# Fitting a minibinder to the surface of an L,D-transpeptidase domain

The surface covered by the binder was a patch of loops and strands, rich in aromatic side chains and bordered by lysines and a helix. It belonged to an L,D-transpeptidase (L,D-TPase) catalytic domain-containing protein from Hyphomicrobiales. All structures and outcomes described here were computed, and none was measured.

Target sequence: MKKIVCGGALIAALAVSAPAHATVDIQIDLATQHMHVQSASGTYDWPISSARAGYVTPTGTFAPQRLAEVYYSKKYDNAPMPHAIFFYYGFAIHGSYEVRHLGHPASHGCVRVAPANAAKLYAMVKQEGATITISGTPPGQAPYAAVADAGNTTKPAGILSFLGF

Starting binder, 72 residues: DREFIREMLKRPMMRRFRDFIKRNPRPQSPQEMMEEFIREQRAKDPNVQFGPDGEGADVADMMAFYPALRRQ

In silico complex, binder last:
Amino acid sequence: MKKIVCGGALIAALAVSAPAHATVDIQIDLATQHMHVQSASGTYDWPISSARAGYVTPTGTFAPQRLAEVYYSKKYDNAPMPHAIFFYYGFAIHGSYEVRHLGHPASHGCVRVAPANAAKLYAMVKQEGATITISGTPPGQAPYAAVADAGNTTKPAGILSFLGF
Amino acid sequence: DREFIREMLKRPMMRRFRDFIKRNPRPQSPQEMMEEFIREQRAKDPNVQFGPDGEGADVADMMAFYPALRRQ
């Protein structure tokens, strides 16, 4: 027999157990070079910089694997990666002081955001976790499948990009 | 591309990846090729690490290396 009754039981358990948007929803659109963030504290839309031609930013759906408030990339001459959210091996979303490149591809694969935006995102993700979705193709590039076989795309063309905002 | 490839091939893991690519000539995305390579490496050594602190196993370089090699 289930525990029942009544009365006072219903409130706290439901609110705690599975809120539909408890985790931060991070959507990165490589075609627009923008990140849309949906969280309990609000929604944001930020310019980002992903991999430039010759490099690859991974696509798909990821969860944060490691958070590092301060990280220095040994490979790139100790370049600072403040508020790094690693999501796929060595790839991260992180702050970048080279803000003039935001809005178009410039990295070696990581997703760069403005330092203040990285700090804000990091704090939300540390508190709430996240789902990170990276999709699309950077400006001036075709999807790899389309380059290998023109017209072969698994995504319905542009339907979800309607949801801008 | 030629200088980048030469630099990458100084690393033993990158030479293993080049050899893996040669054994797997079917069309694949860089990400798919990398995932299969990682799976093979982990089957041989479950403790192998791929990540920012995994020396000689930089996935970003590997994902850039594959299309650069294809352009040669």
């Amino acid at each position: 027999m289930k525990k029942i009754v009544c009365g006072g039981a219903l409130i706290a358990a439901l609110a705690v157990s599975a809120p539909a948007h408890a985790t931060v929803d991070i959507q990165i659109d490589l075609a627009t070079q923008h990140m849309h963030v949906q969280s309990a504290s609000g929604t944001y839309d930020w310019p980002i910089s992903s991999a430039r031609a010759g490099y690859v930013t991974p696509t798909g759906t990821f969860a944060p694997q490691r958070l590092a408030e301060v990280y220095y990339s040994k490979k790139y001459d100790n370049a600072p990666m403040p508020h790094a959210i690693f999501f796929y091996y060595g790839f991260a979303i992180h702050g970048s002081y080279e803000v003039r490149h935001l809005g178009h591809p410039a990295s070696h694969g990581c997703v760069r955001v403005a330092p203040a935006n990285a700090a804000k995102l990091y704090a939300m993700v540390k508190q709430e976790g996240a789902t990170i979705t990276i999709s699309g193709t950077p400006p001036g590039q075709a999807p790899y499948a389309a380059v290998a076989d023109a017209g072969n795309t698994t995504k319905p063309a542009g339907i979800l990009s309607f949801l801008g905002f | 591309d030629r200088e980048f490839i030469r630099e990458m091939l100084k690393r033993p893991m990158m030479r293993r990846f080049r050899d893996f690519i040669k054994r797997n000539p079917r069309p694949q995305s860089p990400q798919e090729m990398m995932e299969e390579f990682i799976r093979e490496q982990r089957a041989k050594d479950p403790n192998v690490q791929f990540g920012p602190d995994g020396e000689g196993a930089d996935v970003a370089d590997m994902m850039a290396f594959y299309p650069a090699l294809r352009r040669q």

The binder met this surface mainly through helix 3, helix 4 and the loop between them. Each mutant was made from the current lead, meaning the best design up to that point, and was compared with it. Substitutions were carried forward only when a mutant became the new lead.

## Helix 3 and the approach to helix 4

The first mutant changed Glu35 to Lys in binder helix 3, where the glutamate had rested against target Tyr88 and hydrogen-bonded to it. Predicted binding was weaker. The lysine found no lasting partner, and the binder shifted. A carboxylate can accept a hydrogen bond from a tyrosine hydroxyl and a charged lysine cannot, which probably contributed to the loss.

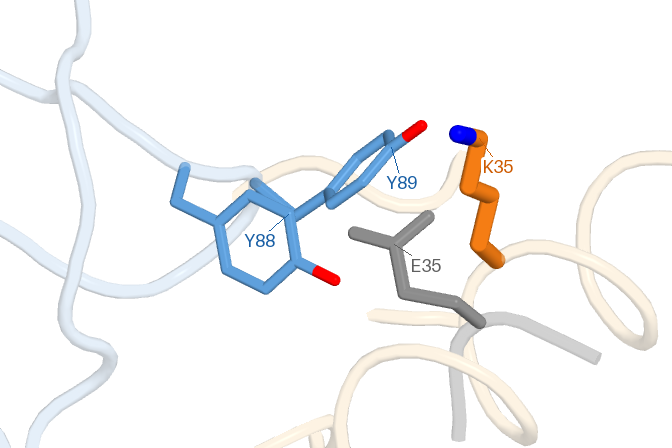
Binder Glu35 to Lys near target Tyr88 and Tyr89, with the old side chain in gray, the new one in orange and target residues in blue. Dashes in these pictures mark polar contacts in a single prediction; a bond that most other predictions lack is treated as absent in the text.

Phe50 to Tyr, in the binder's connecting loop, was paired with Asp61 to Glu in helix 4. Phe50 had lain against target Tyr89, and Asp61 had formed a salt bridge with target Lys75. Computed binding stayed about level. Although the binder moved, both contacts survived, as might be expected when a ring replaces a ring and an acid replaces an acid.

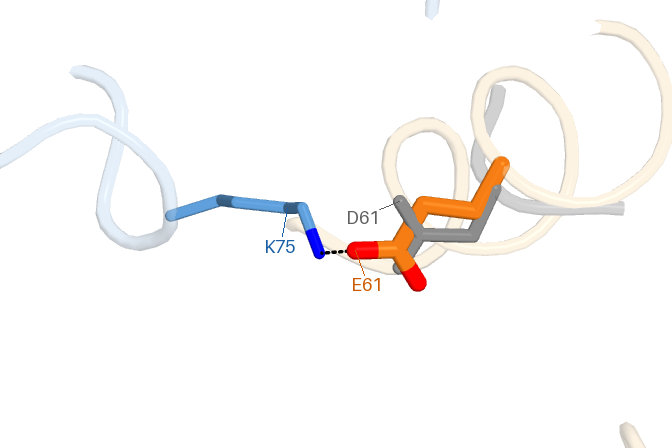
Binder Asp61 to Glu beside target Lys75, with the old binder laid onto the new pose.

Asp61 to Tyr put an aromatic ring in place of that same salt-bridging acid. The predicted effect was strongly negative. The model could not place this binder with confidence, so its contacts could not be read. Loss of the charge facing target Lys75 was a plausible cause.

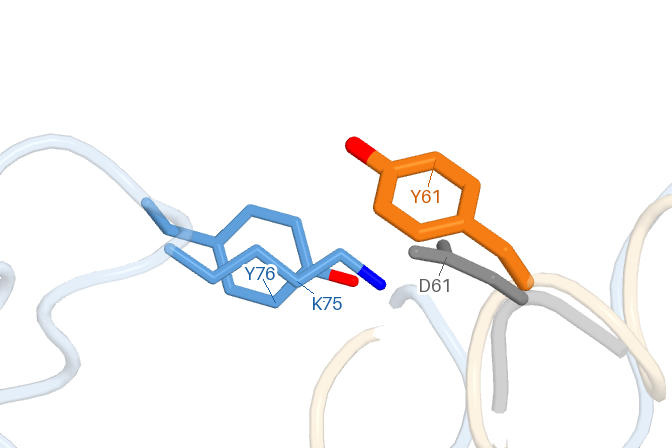
Binder Asp61 to Tyr near target Lys75 and Tyr76, with the mutant laid onto the earlier design's pose.

In the connecting loop, Gly51 to Asp added a side chain where the binder had only grazed target Tyr89 and Gly90. Predicted affinity was essentially unchanged. The binder shifted, and the aspartate made no consistent contact, suggesting that its charge had no partner there.

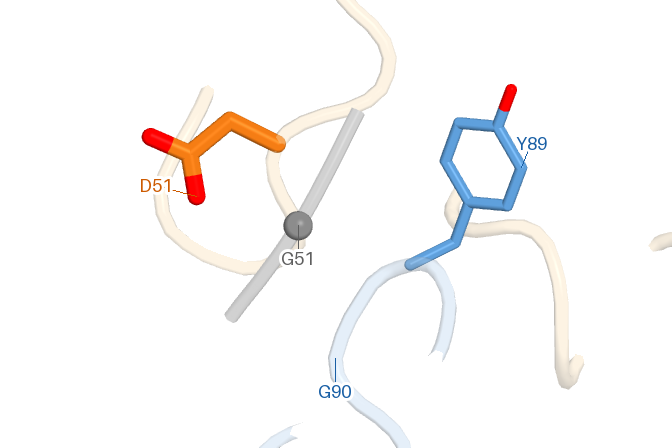
Binder Gly51 to Asp near target Tyr89 and Gly90.

Glu35 to Arg replaced the binder's hydrogen-bond partner for target Tyr88 with a long, basic side chain. By the model, this mutant was less likely to bind. As with lysine, the contact disappeared and the binder moved. The two results suggested that this site suited an acceptor better than a positive charge.

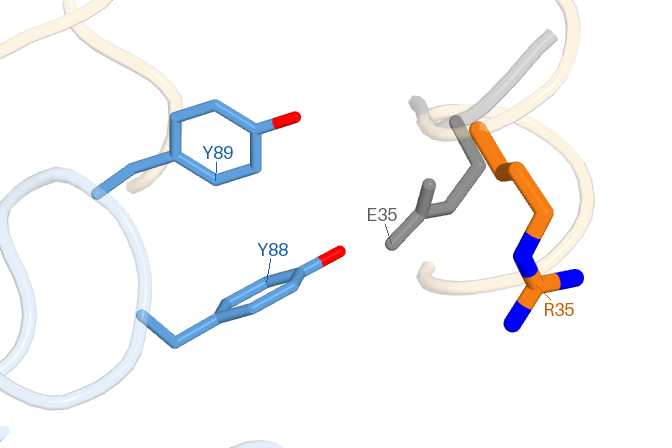
Binder Glu35 to Arg near target Tyr88 and Tyr89.

## The two ends of helix 4

Val59 to Pro and Arg71 to Lys altered opposite ends of binder helix 4. Val59 had sat against target Tyr89 and Phe91, while Arg71 had no stable contact. Computed binding went up, and this mutant became the current lead.

In the shifted complex, Pro59 touched only target Tyr89, and Lys71 brushed target Thr153. Binder Pro52 came against target Lys75, while binder Asp58 stopped packing there but kept its salt bridge. Proline often fits the first turn of a helix and may have steadied the backbone, although the two substitutions were not tested separately.

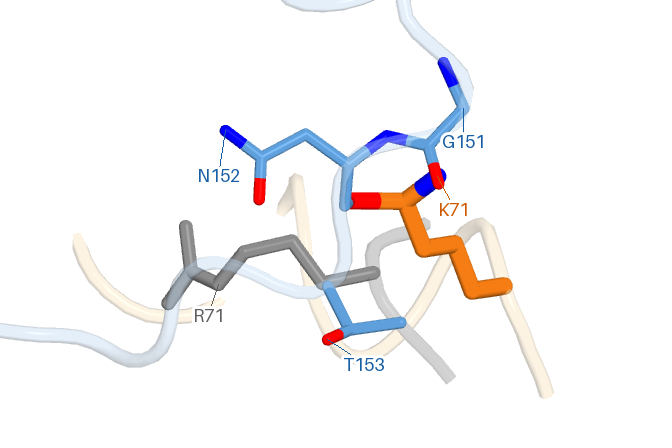
Binder Arg71 to Lys near target Gly151, Asn152 and Thr153, with the old binder laid onto the new pose.

The next mutant combined Arg70 to Tyr with Lys71 to Glu. The binder's arginine had hydrogen-bonded to target Tyr144, and its lysine had lightly touched target Thr153. The predicted effect was roughly neutral. Tyr70 settled against target Ala157 and Ile159, Glu71 had no regular partner, and the repositioned binder gained packing through Pro30, Met34 and Met63 while losing that of Pro52. The gains and losses may have cancelled.

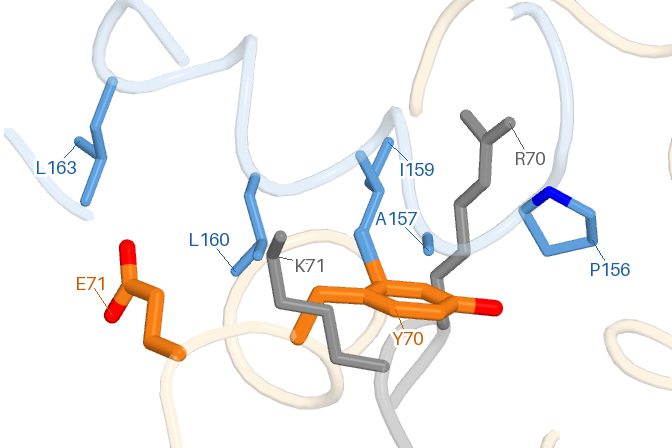
Binder Arg70 to Tyr and Lys71 to Glu near target Ala157, Ile159 and their neighbors, with the old binder laid onto the new pose.

## The binder's amino end and its polar contacts

Met8 to Ser shortened a side chain in binder helix 1 that had no persistent contact with the target. Predicted binding held about steady. The serine also stayed out of the interface. Elsewhere, binder Arg42 gained a hydrogen bond to target Tyr89, and binder Pro52 left target Lys75.

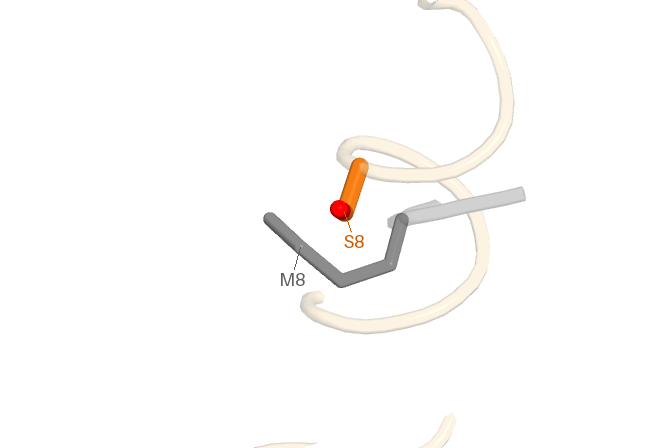
Binder Met8 to Ser, with no target residue close enough to be drawn.

Asp1 to Ala came together with Asp58 to Glu. The binder's first residue had no regular partner, whereas Asp58, just ahead of helix 4, had formed a salt bridge with target Lys75. Predicted affinity was lower. Ala1 remained free, and Glu58 touched the lysine without bridging to it. The binder shifted, gaining packing through Gln31 and Met34 but losing it through Phe50 and Pro52. The longer acid may have fitted this loop poorly, though its effect was not isolated.

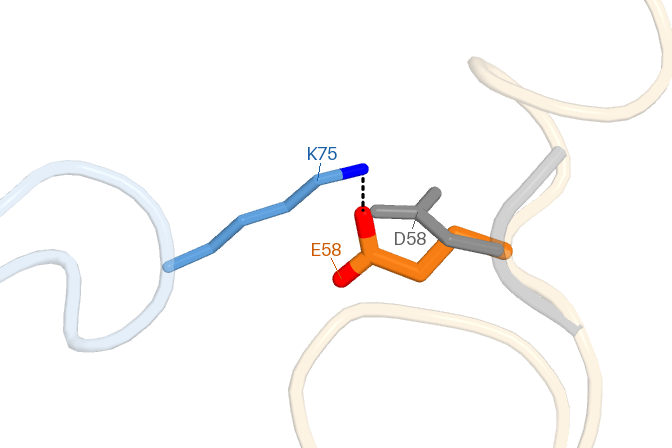
Binder Asp58 to Glu beside target Lys75.

In binder helix 3, Gln31 to Lys replaced an amide that had leaned on target Pro58 and hydrogen-bonded to the backbone of target Thr59. Computed binding went down sharply. The lysine lay against target Phe62 and Tyr88 instead, and the binder moved. Backbone groups have little freedom to adjust to a new partner, so the glutamine had probably supplied a precise anchor that the new packing could not replace.

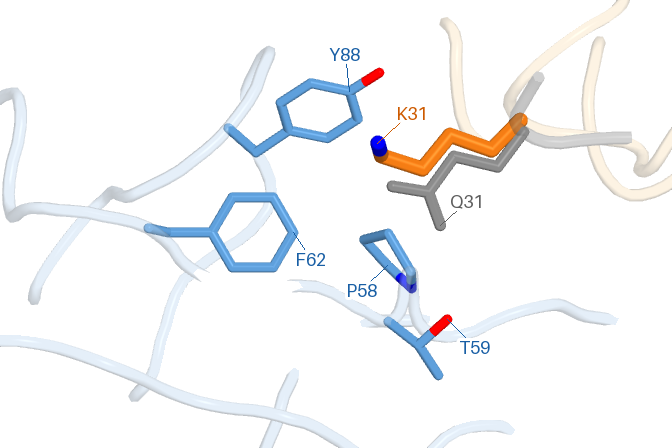
Binder Gln31 to Lys among target Pro58, Thr59, Phe62 and Tyr88.

## The rim of the interface

Asp1 to Leu and Phe4 to Ile changed two binder residues that had no sustained contact with the target. The model rated this mutant about as likely to bind as the current lead. Leu1 stayed free, Ile4 reached target Leu163 and Phe165, and binder Phe65 met target Ile159. These partners lay at the target's carboxyl end, which may have been too mobile to offer much grip.

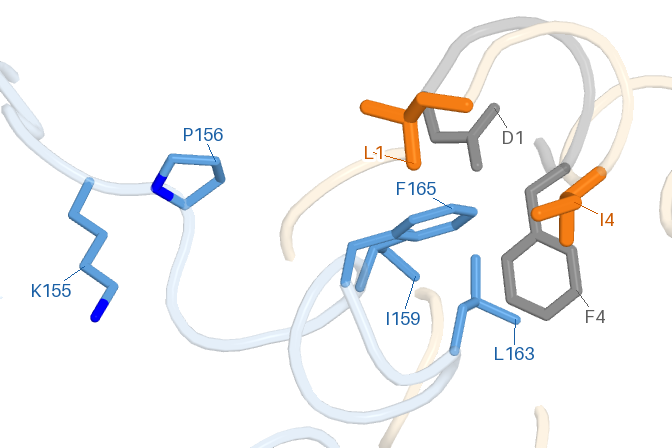
Binder Phe4 to Ile and Asp1 to Leu, shown with target residues including Ile159, Leu163 and Phe165.

Gln28 to Leu, just before binder helix 3, was combined with Lys71 to Arg. The old residues had skimmed target Tyr144 and Thr153, respectively. Predicted affinity hardly moved. Leu28 still only grazed Tyr144 and Arg71 brushed target Lys155, while binder Glu35 gained packing and a hydrogen bond with target Tyr89. That arginine could return at no apparent cost hinted that Pro59 had mattered more in the earlier gain.

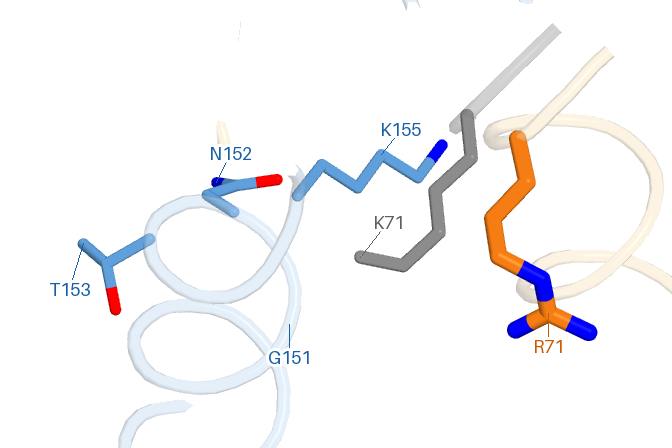
Binder Lys71 to Arg near target Gly151, Asn152, Thr153 and Lys155.

Within binder helix 4, Pro67 to Val replaced a residue that had made no lasting target contact. Predicted binding was stronger, and the mutant became the current lead, carrying Val67 along with Pro59 and Lys71.

The valine rested on target Gly54. As the binder resettled, its Pro30 reached target Val56, its Glu35 packed against and hydrogen-bonded to target Tyr89, and its Pro52 left target Lys75. Glycine leaves the backbone exposed for a small nonpolar group to cover. Removing proline may also have relaxed the helix, because beyond the first turn a proline interrupts the backbone hydrogen bonds.

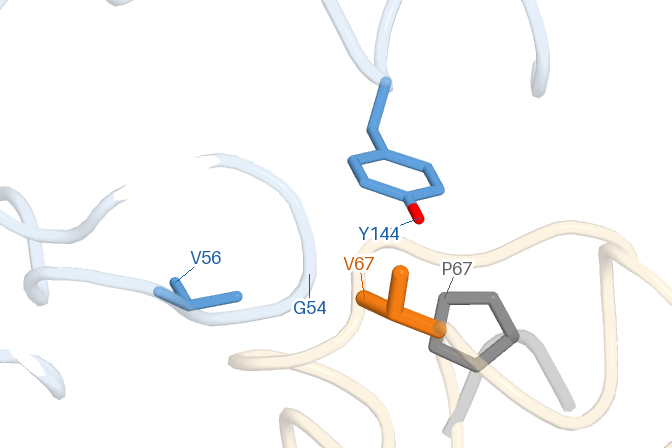
Binder Pro67 to Val near target Gly54, Val56 and Tyr144, with the old binder laid onto the new pose.

Met8 to Ser was then paired with Lys22 to Leu in binder helix 2. Neither original residue had consistently touched the target. Computed binding remained much the same. Ser8 stayed clear, and Leu22 met target Phe165, again suggesting that nonpolar contact with that end of the target added little.

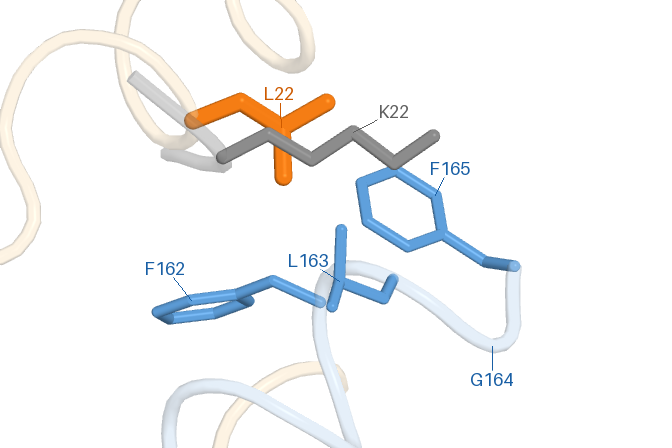
Binder Lys22 to Leu near target Phe162, Leu163, Gly164 and Phe165.

## The region around target Lys75, and binder helix 1

Asp58 to Thr exchanged the binder loop's salt-bridge partner for target Lys75 for a neutral residue of similar size. Predicted affinity was far lower. Threonine scarcely reached the lysine, and binder Glu35 lost its contacts with target Tyr89. This single substitution pointed to a need for charge at position 58, perhaps partly to keep the rest of the interface aligned.

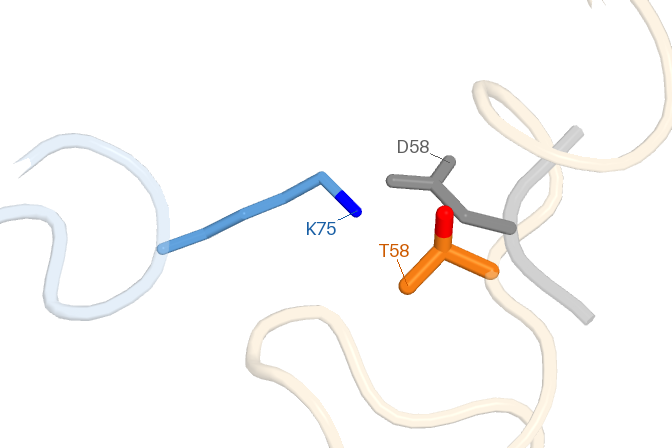
Binder Asp58 to Thr beside target Lys75.

Another mutant joined Phe50 to Leu with Asp61 to Trp. The binder's phenylalanine had pressed against target Tyr89, and its aspartate had paired with target Lys75. The predicted effect was negative. In the shifted complex, Leu50 had no stable contact, and Trp61 lay against the lysine with no charge to offer it. The lost salt bridge was a likely factor, given the result with tyrosine, but removal of the Phe50 ring could also have contributed.

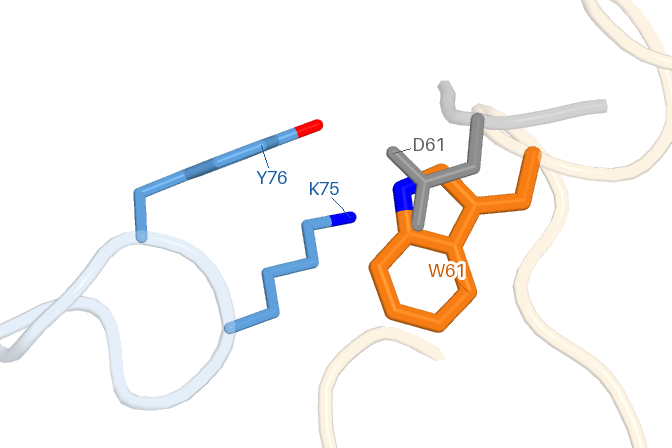
Binder Asp61 to Trp near target Lys75 and Tyr76.

Ile5 to Phe enlarged a residue in binder helix 1 that had no regular target partner. There was little change in predicted binding. The ring likewise made no lasting contact, presumably because this position lay outside the interface.

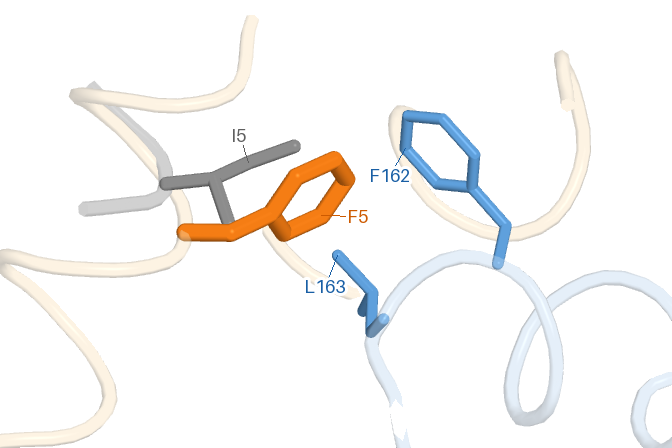
Binder Ile5 to Phe, shown with target Phe162 and Leu163.

Asp58 to Glu appeared again, now with Ala64 to Asn in binder helix 4. Asp58 had bridged to target Lys75, and Ala64 had sat against target Tyr55. By the model, the mutant was much less likely to bind. Both new residues kept those interactions, so the local contacts did not explain the drop. Farther away, binder Glu35 lost its packing on target Tyr88 and Tyr89 and its hydrogen bond to Tyr89, which bonded to binder Arg42 instead. Either larger side chain might have disturbed the fit.

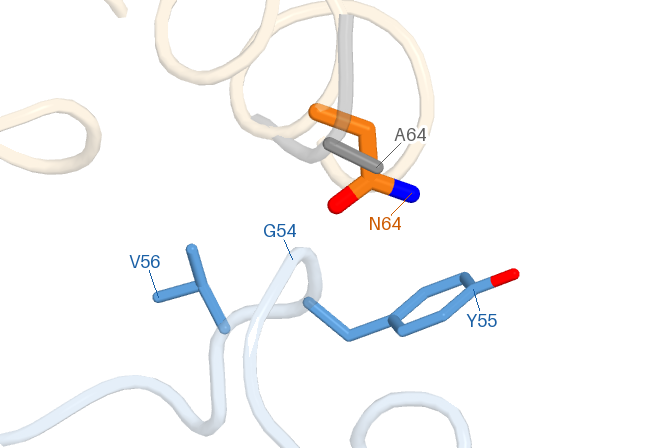
Binder Ala64 to Asn near target Gly54, Tyr55 and Val56.

Asp61 to Glu, on its own, lengthened the helix 4 acid that had paired with target Lys75. Computed binding was about the same. The glutamate kept the salt bridge and also lay along the lysine, while the like charge of binder Arg11 came close to that lysine. Charge seemed to matter more than length at position 61.

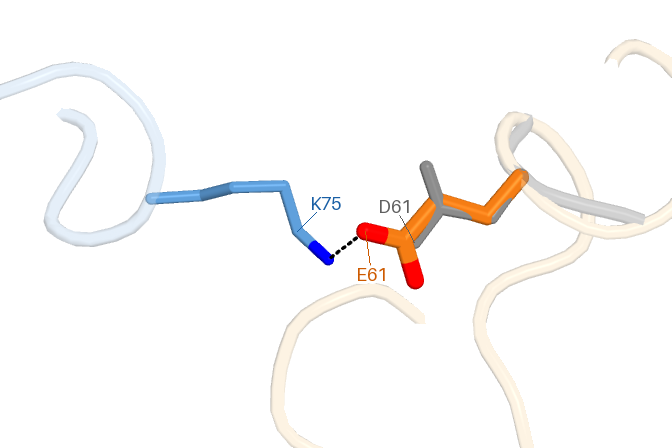
Binder Asp61 to Glu beside target Lys75.

## The interface as a whole

The best design overall carried Val59 to Pro, Pro67 to Val and Arg71 to Lys, and its predicted binding was far stronger than that of the starting binder. Its interface was modelled with confidence.

Final binder: DREFIREMLKRPMMRRFRDFIKRNPRPQSPQEMMEEFIREQRAKDPNVQFGPDGEGADPADMMAFYVALRKQ

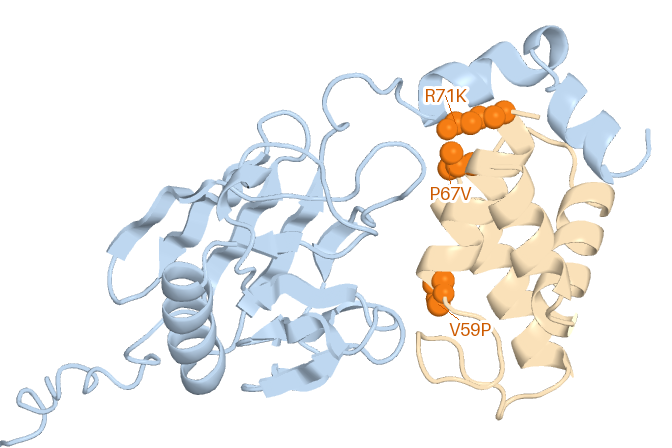
The whole final complex, with the target in pale blue, the binder in pale orange and the side chains that differ from the start as orange spheres.

The predictions favored polar anchors set around close nonpolar packing. On binder helix 3, they favored glutamine at 31 for the backbone of target Thr59, and glutamate at 35 for target Tyr88 and Tyr89. Opposite target Lys75 they favored two acids: aspartate at binder position 58, and either aspartate or glutamate at 61.

Between these anchors, binder Met34, Ile38, Phe50 and Pro59 gathered around target Tyr89. Along helix 4, Ala60, Met63 and Ala64 covered target Phe91, Val56 and Tyr55, although none of these packing positions was varied alone. The model accepted proline at the start of that helix but preferred valine at 67, against target Gly54.

The substitutions to avoid, by these predictions, were lysine at binder position 31, a positive charge at 35, and loss of the acid at 58 or 61. Glutamate at 58, leucine at 50 and asparagine at 64 were also suspect, though each appeared only in a double mutant. Extra nonpolar contact with the target's carboxyl end brought no predicted benefit.